# Side-chain replacements in a minibinder against an XkdX family protein

The target is an XkdX family protein from Lactobacillaceae.

Target sequence: MELTATDYEILKAIYTGRVSSGTPVNHFVDYCDNVIGGDPKPLVAAGYIVTDHNEINGLTEKGTKAYEAHAAQESNS

Starting binder sequence: MSERAEKLKRYIVKHFAFLIERAPPSERLRLAELGERFLEAVLGMSDEKILEVVERITAVPYGSIEELERILREVEAQ

Co-folded model of the target and the binder:
Amino acid sequence: MELTATDYEILKAIYTGRVSSGTPVNHFVDYCDNVIGGDPKPLVAAGYIVTDHNEINGLTEKGTKAYEAHAAQESNS
Amino acid sequence: MSERAEKLKRYIVKHFAFLIERAPPSERLRLAELGERFLEAVLGMSDEKILEVVERITAVPYGSIEELERILREVEAQ
């Protein structure tokens, strides 16, 4: 899938620790909706975000690589 | 107040409700007071400043009420 700018902000929130580790999925959905303006559920379904026992537990390898590639492009303009 | 500021303030309410729900009974009143003081402290702030406050709050490990109090004092001092 093609990621939007909003999707990358969601990955960034997890990657940089702006949301505490172990945050329940429904609480993270509220964060994304109200703080970022996005929806993390498609990213979970597509394999970008690790969930464990209904908690957010980091990015998958796919998610980490996607965010890092995006961040590198923003830095090297 | 902008729509973004409204959503950020709504999230502050939701986040403190979440913290209170998981807190020991003895800490719940302190957390409720902190939530109210944070909401008051962000009145009149720009969207960007409210976002910074929210990000500082959400980065605090769960159960660290003293860190939340420290953040509030810094925000109120601005």
């Amino acid at each position: 899938m093609e990621l939007t700018a909003t999707d990358y902000e969601i990955l960034k929130a997890i990657y940089t620790g702006r949301v505490s580790s172990g945050t329940p999925v429904n609480h993270f959905v509220d964060y994304c909706d109200n703080v970022i303006g996005g929806d993390p559920k498609p990213l979970v379904a597509a394999g970008y975000i690790v969930t464990d026992h209904n908690e957010i537990n980091g990015l998958t390898e796919k998610g980490t690589k996607a965010y890092e590639a995006h961040a590198a492009q923003e830095s090297n303009s | 107040m902008s729509e973004r500021a409204e959503k950020l303030k709504r999230y502050i309410v939701k986040h403190f409700a979440f913290l209170i729900e998981r807190a020991p009974p003895s800490e719940r009143l302190r957390l409720a007071e902190l939530g109210e003081r944070f909401l008051e402290a962000v009145l009149g702030m720009s969207d960007e400043k409210i976002l910074e406050v929210v990000e500082r709050i959400t980065a605090v490990p769960y159960g660290s009420i003293e860190e939340l109090e420290r953040i509030l004092r810094e925000v109120e001092a601005q």

All structures and binding effects described here are computed, and none has been tested by experiment.

## Arg10Gly and Leu51Met

The first mutant carries Arg10Gly and Leu51Met, and computed binding goes down. Originally, binder Arg10 and Leu51 only graze target Asn34 and Val35, respectively. The mutant cannot be placed reliably on the target. Such light contacts explain little, though glycine may destabilize the binder's first helix. The starting design remains the parent sequence.

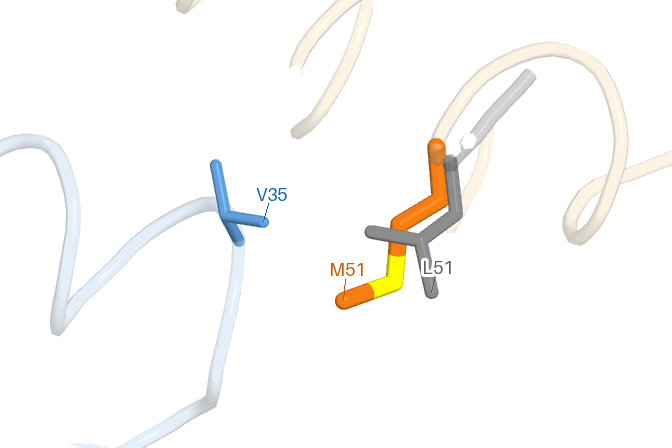
Leu51Met beside target Val35, with the old side chain gray, the new one orange and the target blue. These views use one predicted model apiece and draw its polar contacts as dashes; some don't hold up in repeat predictions, and the text doesn't count them.

## Tyr11Phe and Thr58Val

Together, Tyr11Phe and Thr58Val are predicted to improve binding. Binder Phe11 loses tyrosine's hydrogen bond to target His27 but still rests against His27, Asp30, Tyr31, Asn34 and Val35. In the binder's third helix, position 58 gives up hydrogen bonds to target Arg18 and Ser20 while staying against Tyr31. This patch may prefer nonpolar partners, though either replacement could account for the gain. Both enter the parent sequence.

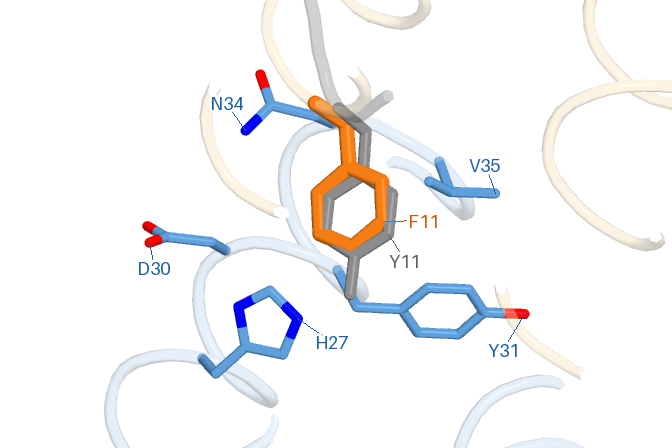
Tyr11Phe among target His27, Asp30, Tyr31, Asn34 and Val35.

## Arg22Lys and Glu55Leu

With Arg22Lys and Glu55Leu, computed binding falls. Binder position 22 loses a faint contact with target Pro24. Binder Leu55 still touches target Arg18, but cannot make glutamate's salt bridge to it or its hydrogen bond to target Tyr31. Leaving those polar groups unpartnered may be costly, and neither replacement is kept.

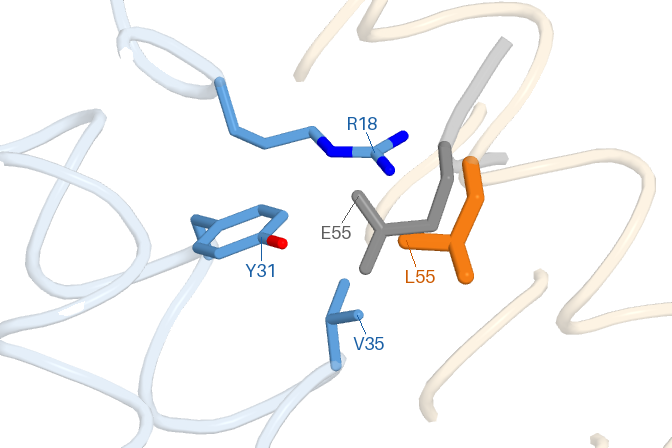
Glu55Leu with target Arg18, Tyr31 and Val35.

## Phe11Tyr and Tyr62Pro

Combining Phe11Tyr with Tyr62Pro is predicted to impair binding severely. Binder Tyr11 regains its hydrogen bond to target His27. In the binder's loop, however, proline loses Tyr62's contact with target Ser20 and hydrogen bond to Thr23. The loop may have lost an anchor, although the two effects cannot be separated. The parent sequence stands.

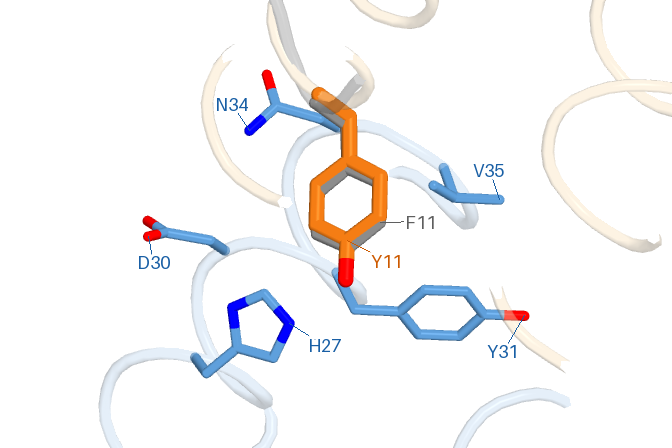
Phe11Tyr facing target His27, Asp30, Tyr31, Asn34 and Val35.

## Arg4Leu and Tyr62Asn

Arg4Leu and Tyr62Asn send computed binding sharply down and are discarded. In the parent sequence, Arg4 donates a hydrogen bond to the backbone of target Val35, which leucine's side chain cannot do. Asparagine may be too short to replace binder Tyr62 against target Ser20 and Thr23. These are inferences, since the mutant's placement is uncertain.

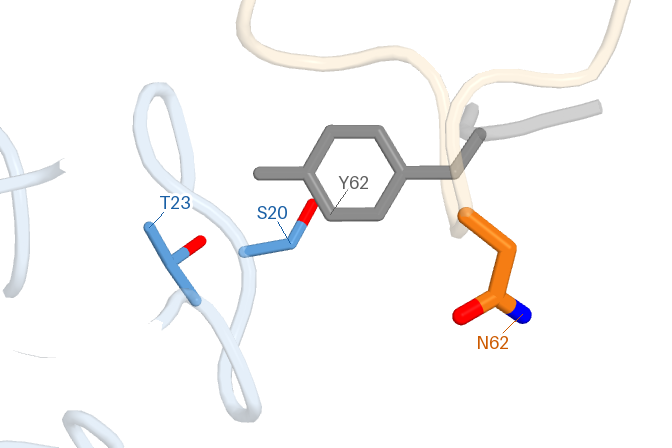
Tyr62Asn near target Ser20 and Thr23.

## Lys7Tyr and Leu8Phe

The Lys7Tyr and Leu8Phe mutant is predicted to bind far more weakly, and yields no dependable complex. Binder Lys7 normally forms a salt bridge with target Asp33, hydrogen-bonds to its backbone and touches Asn34, while binder Leu8 meets target Val35. Tyrosine removes the charge, and two rings may crowd this stretch. Neither is retained.

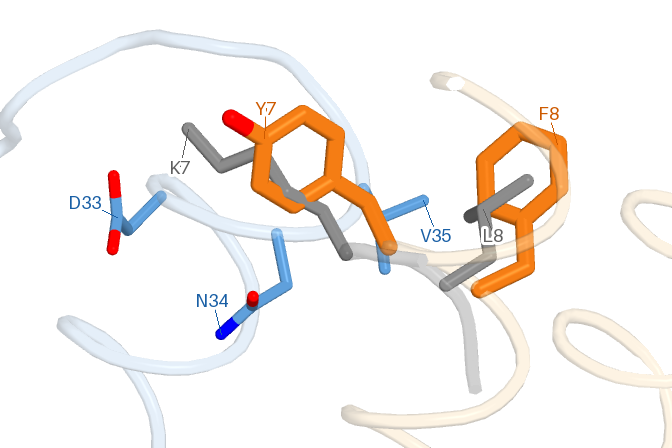
Lys7Tyr and Leu8Phe with target Asp33, Asn34 and Val35.

## Phe11Tyr and His15Ile

When Phe11Tyr accompanies His15Ile, computed binding drops steeply. Binder His15 lies against target His27 and hydrogen-bonds to it, whereas isoleucine offers neither a flat ring nor a polar group. That loss may contribute, but the new contacts cannot be read with confidence. The parent sequence is unchanged.

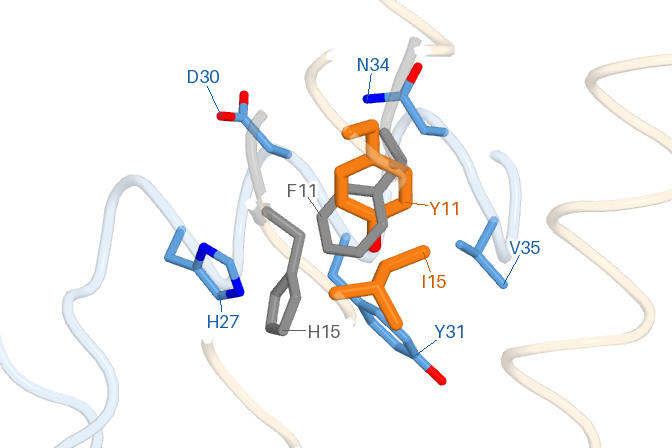
Phe11Tyr and His15Ile opposite target His27, Asp30, Tyr31, Asn34 and Val35.

## Arg4Glu and Lys7Arg

Arg4Glu with Lys7Arg is predicted to impair binding greatly, so both are dropped. The binder's position becomes uncertain. Glutamate cannot donate binder Arg4's hydrogen bond to the target Val35 backbone. Arginine preserves binder Lys7's charge, but its broader tip may fit target Asp33 differently.

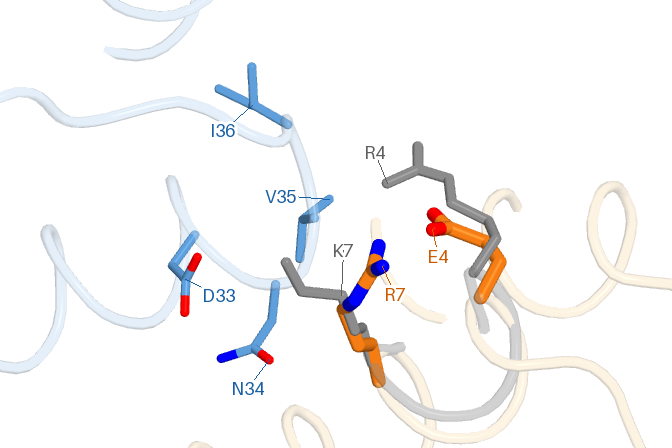
Arg4Glu and Lys7Arg alongside target Asp33, Asn34, Val35 and Ile36.

## Leu8Met and Phe11Tyr

Pairing Leu8Met with Phe11Tyr lowers computed binding by a wide margin. In the parent sequence, which is retained, both positions touch target Val35, so changing them together might disturb shared packing. No trustworthy complex emerges, and the old contacts do not explain so large a loss from such conservative replacements.

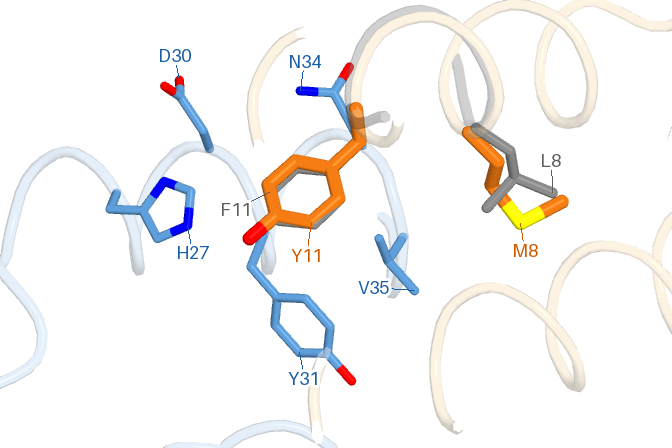
Leu8Met and Phe11Tyr with target His27, Asp30, Tyr31, Asn34 and Val35.

## Phe11Val and Phe18Thr

For Phe11Val plus Phe18Thr, predicted binding is much weaker, and the mutant is set aside. Binder Phe11 covers the target helix from His27 to Val35, and binder Phe18 sits against target Pro24 and His27. Small, branched side chains probably cannot fill the space these rings leave, though the modelled arrangement is unreliable.

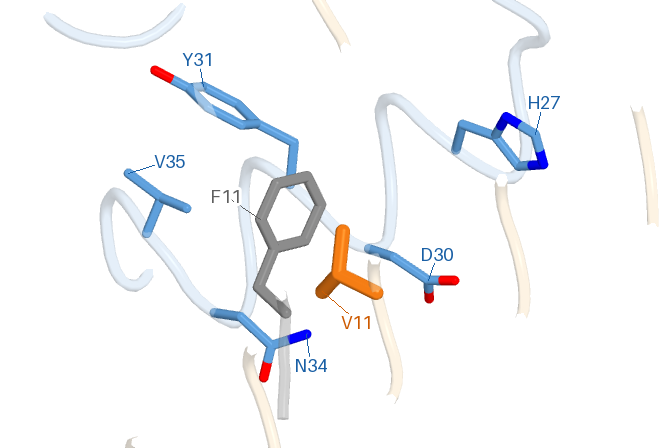
Phe11Val beside target His27, Asp30, Tyr31, Asn34 and Val35.

## Lys7Leu and Glu55Asp

Lys7Leu and Glu55Asp are predicted to impair binding heavily, leaving no well-defined complex. Leucine cannot reproduce binder Lys7's salt bridge to target Asp33. Aspartate keeps binder Glu55's charge but has less reach toward target Arg18 and Tyr31. Either could matter, and neither is carried forward.

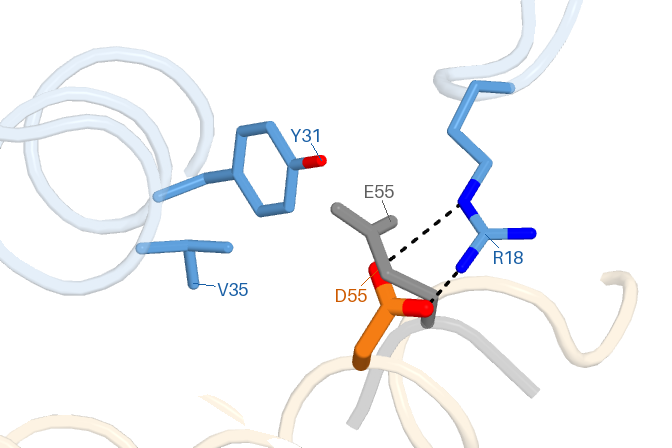
Glu55Asp near target Arg18, Tyr31 and Val35.

## Leu8Met and Ala59Glu

With Leu8Met and Ala59Glu, computed binding goes up. Binder Ala59 hardly reaches target Arg18, whereas glutamate lies against it and forms a salt bridge. Binder Met8 only brushes target Asn34 and Val35, loosening leucine's contact with Val35, and binder Arg10 loses a hydrogen bond to Asn34. The new charge pair is a plausible explanation, but is not tested alone. This mutant becomes the parent sequence.

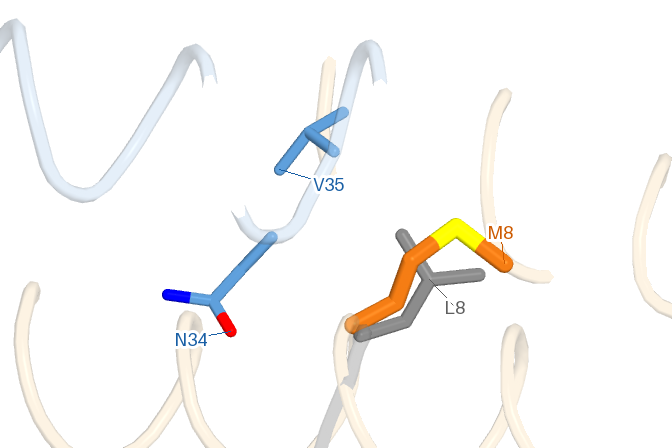
Leu8Met next to target Asn34 and Val35.

## Phe18Tyr and Val58Ser

Phe18Tyr and Val58Ser bring a large fall in computed binding and are not adopted. Binder Val58 now nestles among target Arg18, Val19 and Tyr31, where serine would supply less nonpolar surface. Binder Tyr18 would add a hydroxyl near target Pro24 and His27. Both might spoil packing, although the mutant's orientation is unresolved.

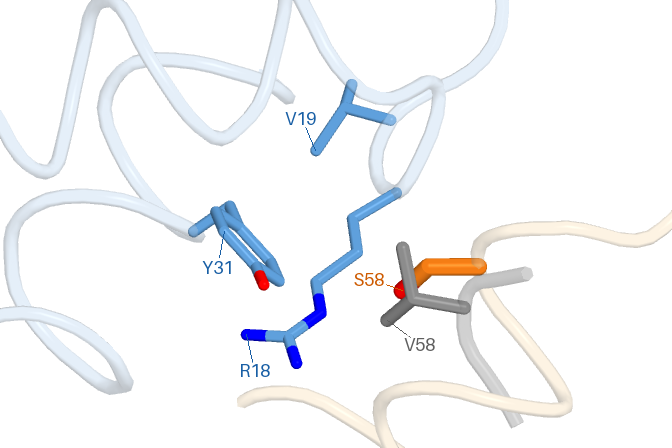
Val58Ser among target Arg18, Val19 and Tyr31.

## Glu59Asp and Tyr62His

Introducing Glu59Asp and Tyr62His is predicted to impair binding strongly. Binder Asp59 preserves both the packing and the salt bridge with target Arg18, but binder His62 loses tyrosine's hydrogen bond to target Thr23 and finds no lasting contact. This suggests the loop is responsible without proving it. The parent sequence stays.

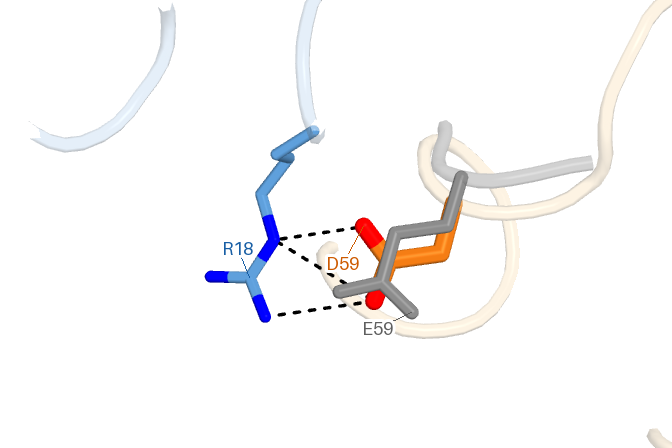
Glu59Asp facing target Arg18.

## Glu55His and Ser64Asn

Glu55His and Ser64Asn are predicted to improve binding, and both join the parent sequence. Binder His55 remains against target Arg18 without glutamate's salt bridge, while binder position 64 makes no consistent contact before or after. The contacts do not explain the gain. Perhaps binder Glu59 makes a second acidic partner for Arg18 unnecessary.

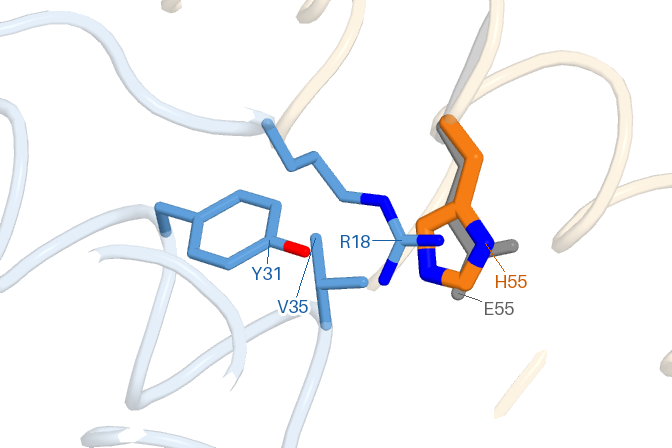
Glu55His with target Arg18, Tyr31 and Val35.

## Phe11Leu and Lys14His

After Phe11Leu and Lys14His, computed binding goes far down, and the mutant is rejected. Leucine probably covers target His27, Asp30, Tyr31 and Val35 less fully than binder Phe11 does. Histidine, shorter and mostly neutral, may suit target Asp30 less well than binder Lys14, which rests against it. The modelled complex is too uncertain to check either idea.

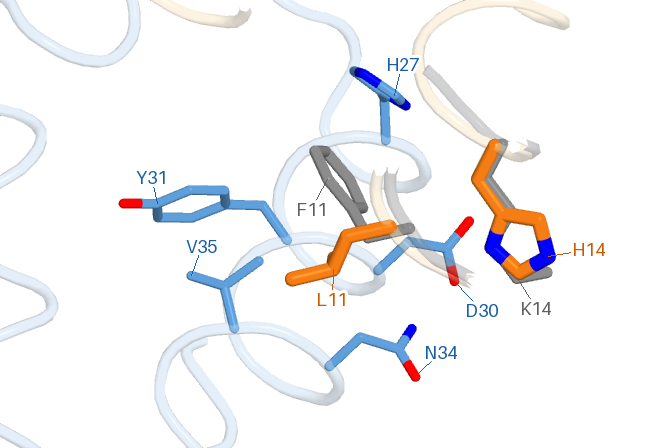
Phe11Leu and Lys14His, overlaid on the parent's pose, with target His27, Asp30, Tyr31, Asn34 and Val35.

## What this target wants from a binder

The best design carries Leu8Met, Tyr11Phe, Glu55His, Thr58Val, Ala59Glu and Ser64Asn. It is predicted to bind far better than the starting design, with a confidently modelled interface.

Final binder sequence: MSERAEKMKRFIVKHFAFLIERAPPSERLRLAELGERFLEAVLGMSDEKILEVVHRIVEVPYGNIEELERILREVEAQ

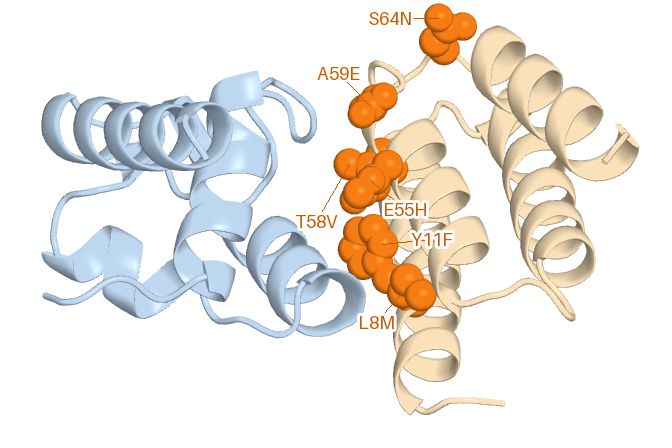
The whole final complex, with the target pale blue, the binder pale orange and side chains that differ from the start as orange spheres.

On the binder's first helix, the predictions favor Phe11 across the target helix, Phe18 against target Pro24 and His27, His15 hydrogen-bonded to target His27, and positively charged Lys7 and Lys14 by target Asp33 and Asp30. On the third helix, they favor nonpolar Val58 against target Arg18, Val19 and Tyr31, with acidic Glu59 and neighboring His55 meeting Arg18. Binder Val54, never varied, covers target Val35. In the loop, they favor Tyr62, whose long, polar side chain reaches target Thr23.

The predictions argue against shrinking the binder's interface rings, adding hydroxyls at positions 11, 18 or 58, and replacing Arg4, Lys7, His15 or Tyr62. Because every mutant changes two residues, these preferences are inferred from pairs and remain uncertain for any single position.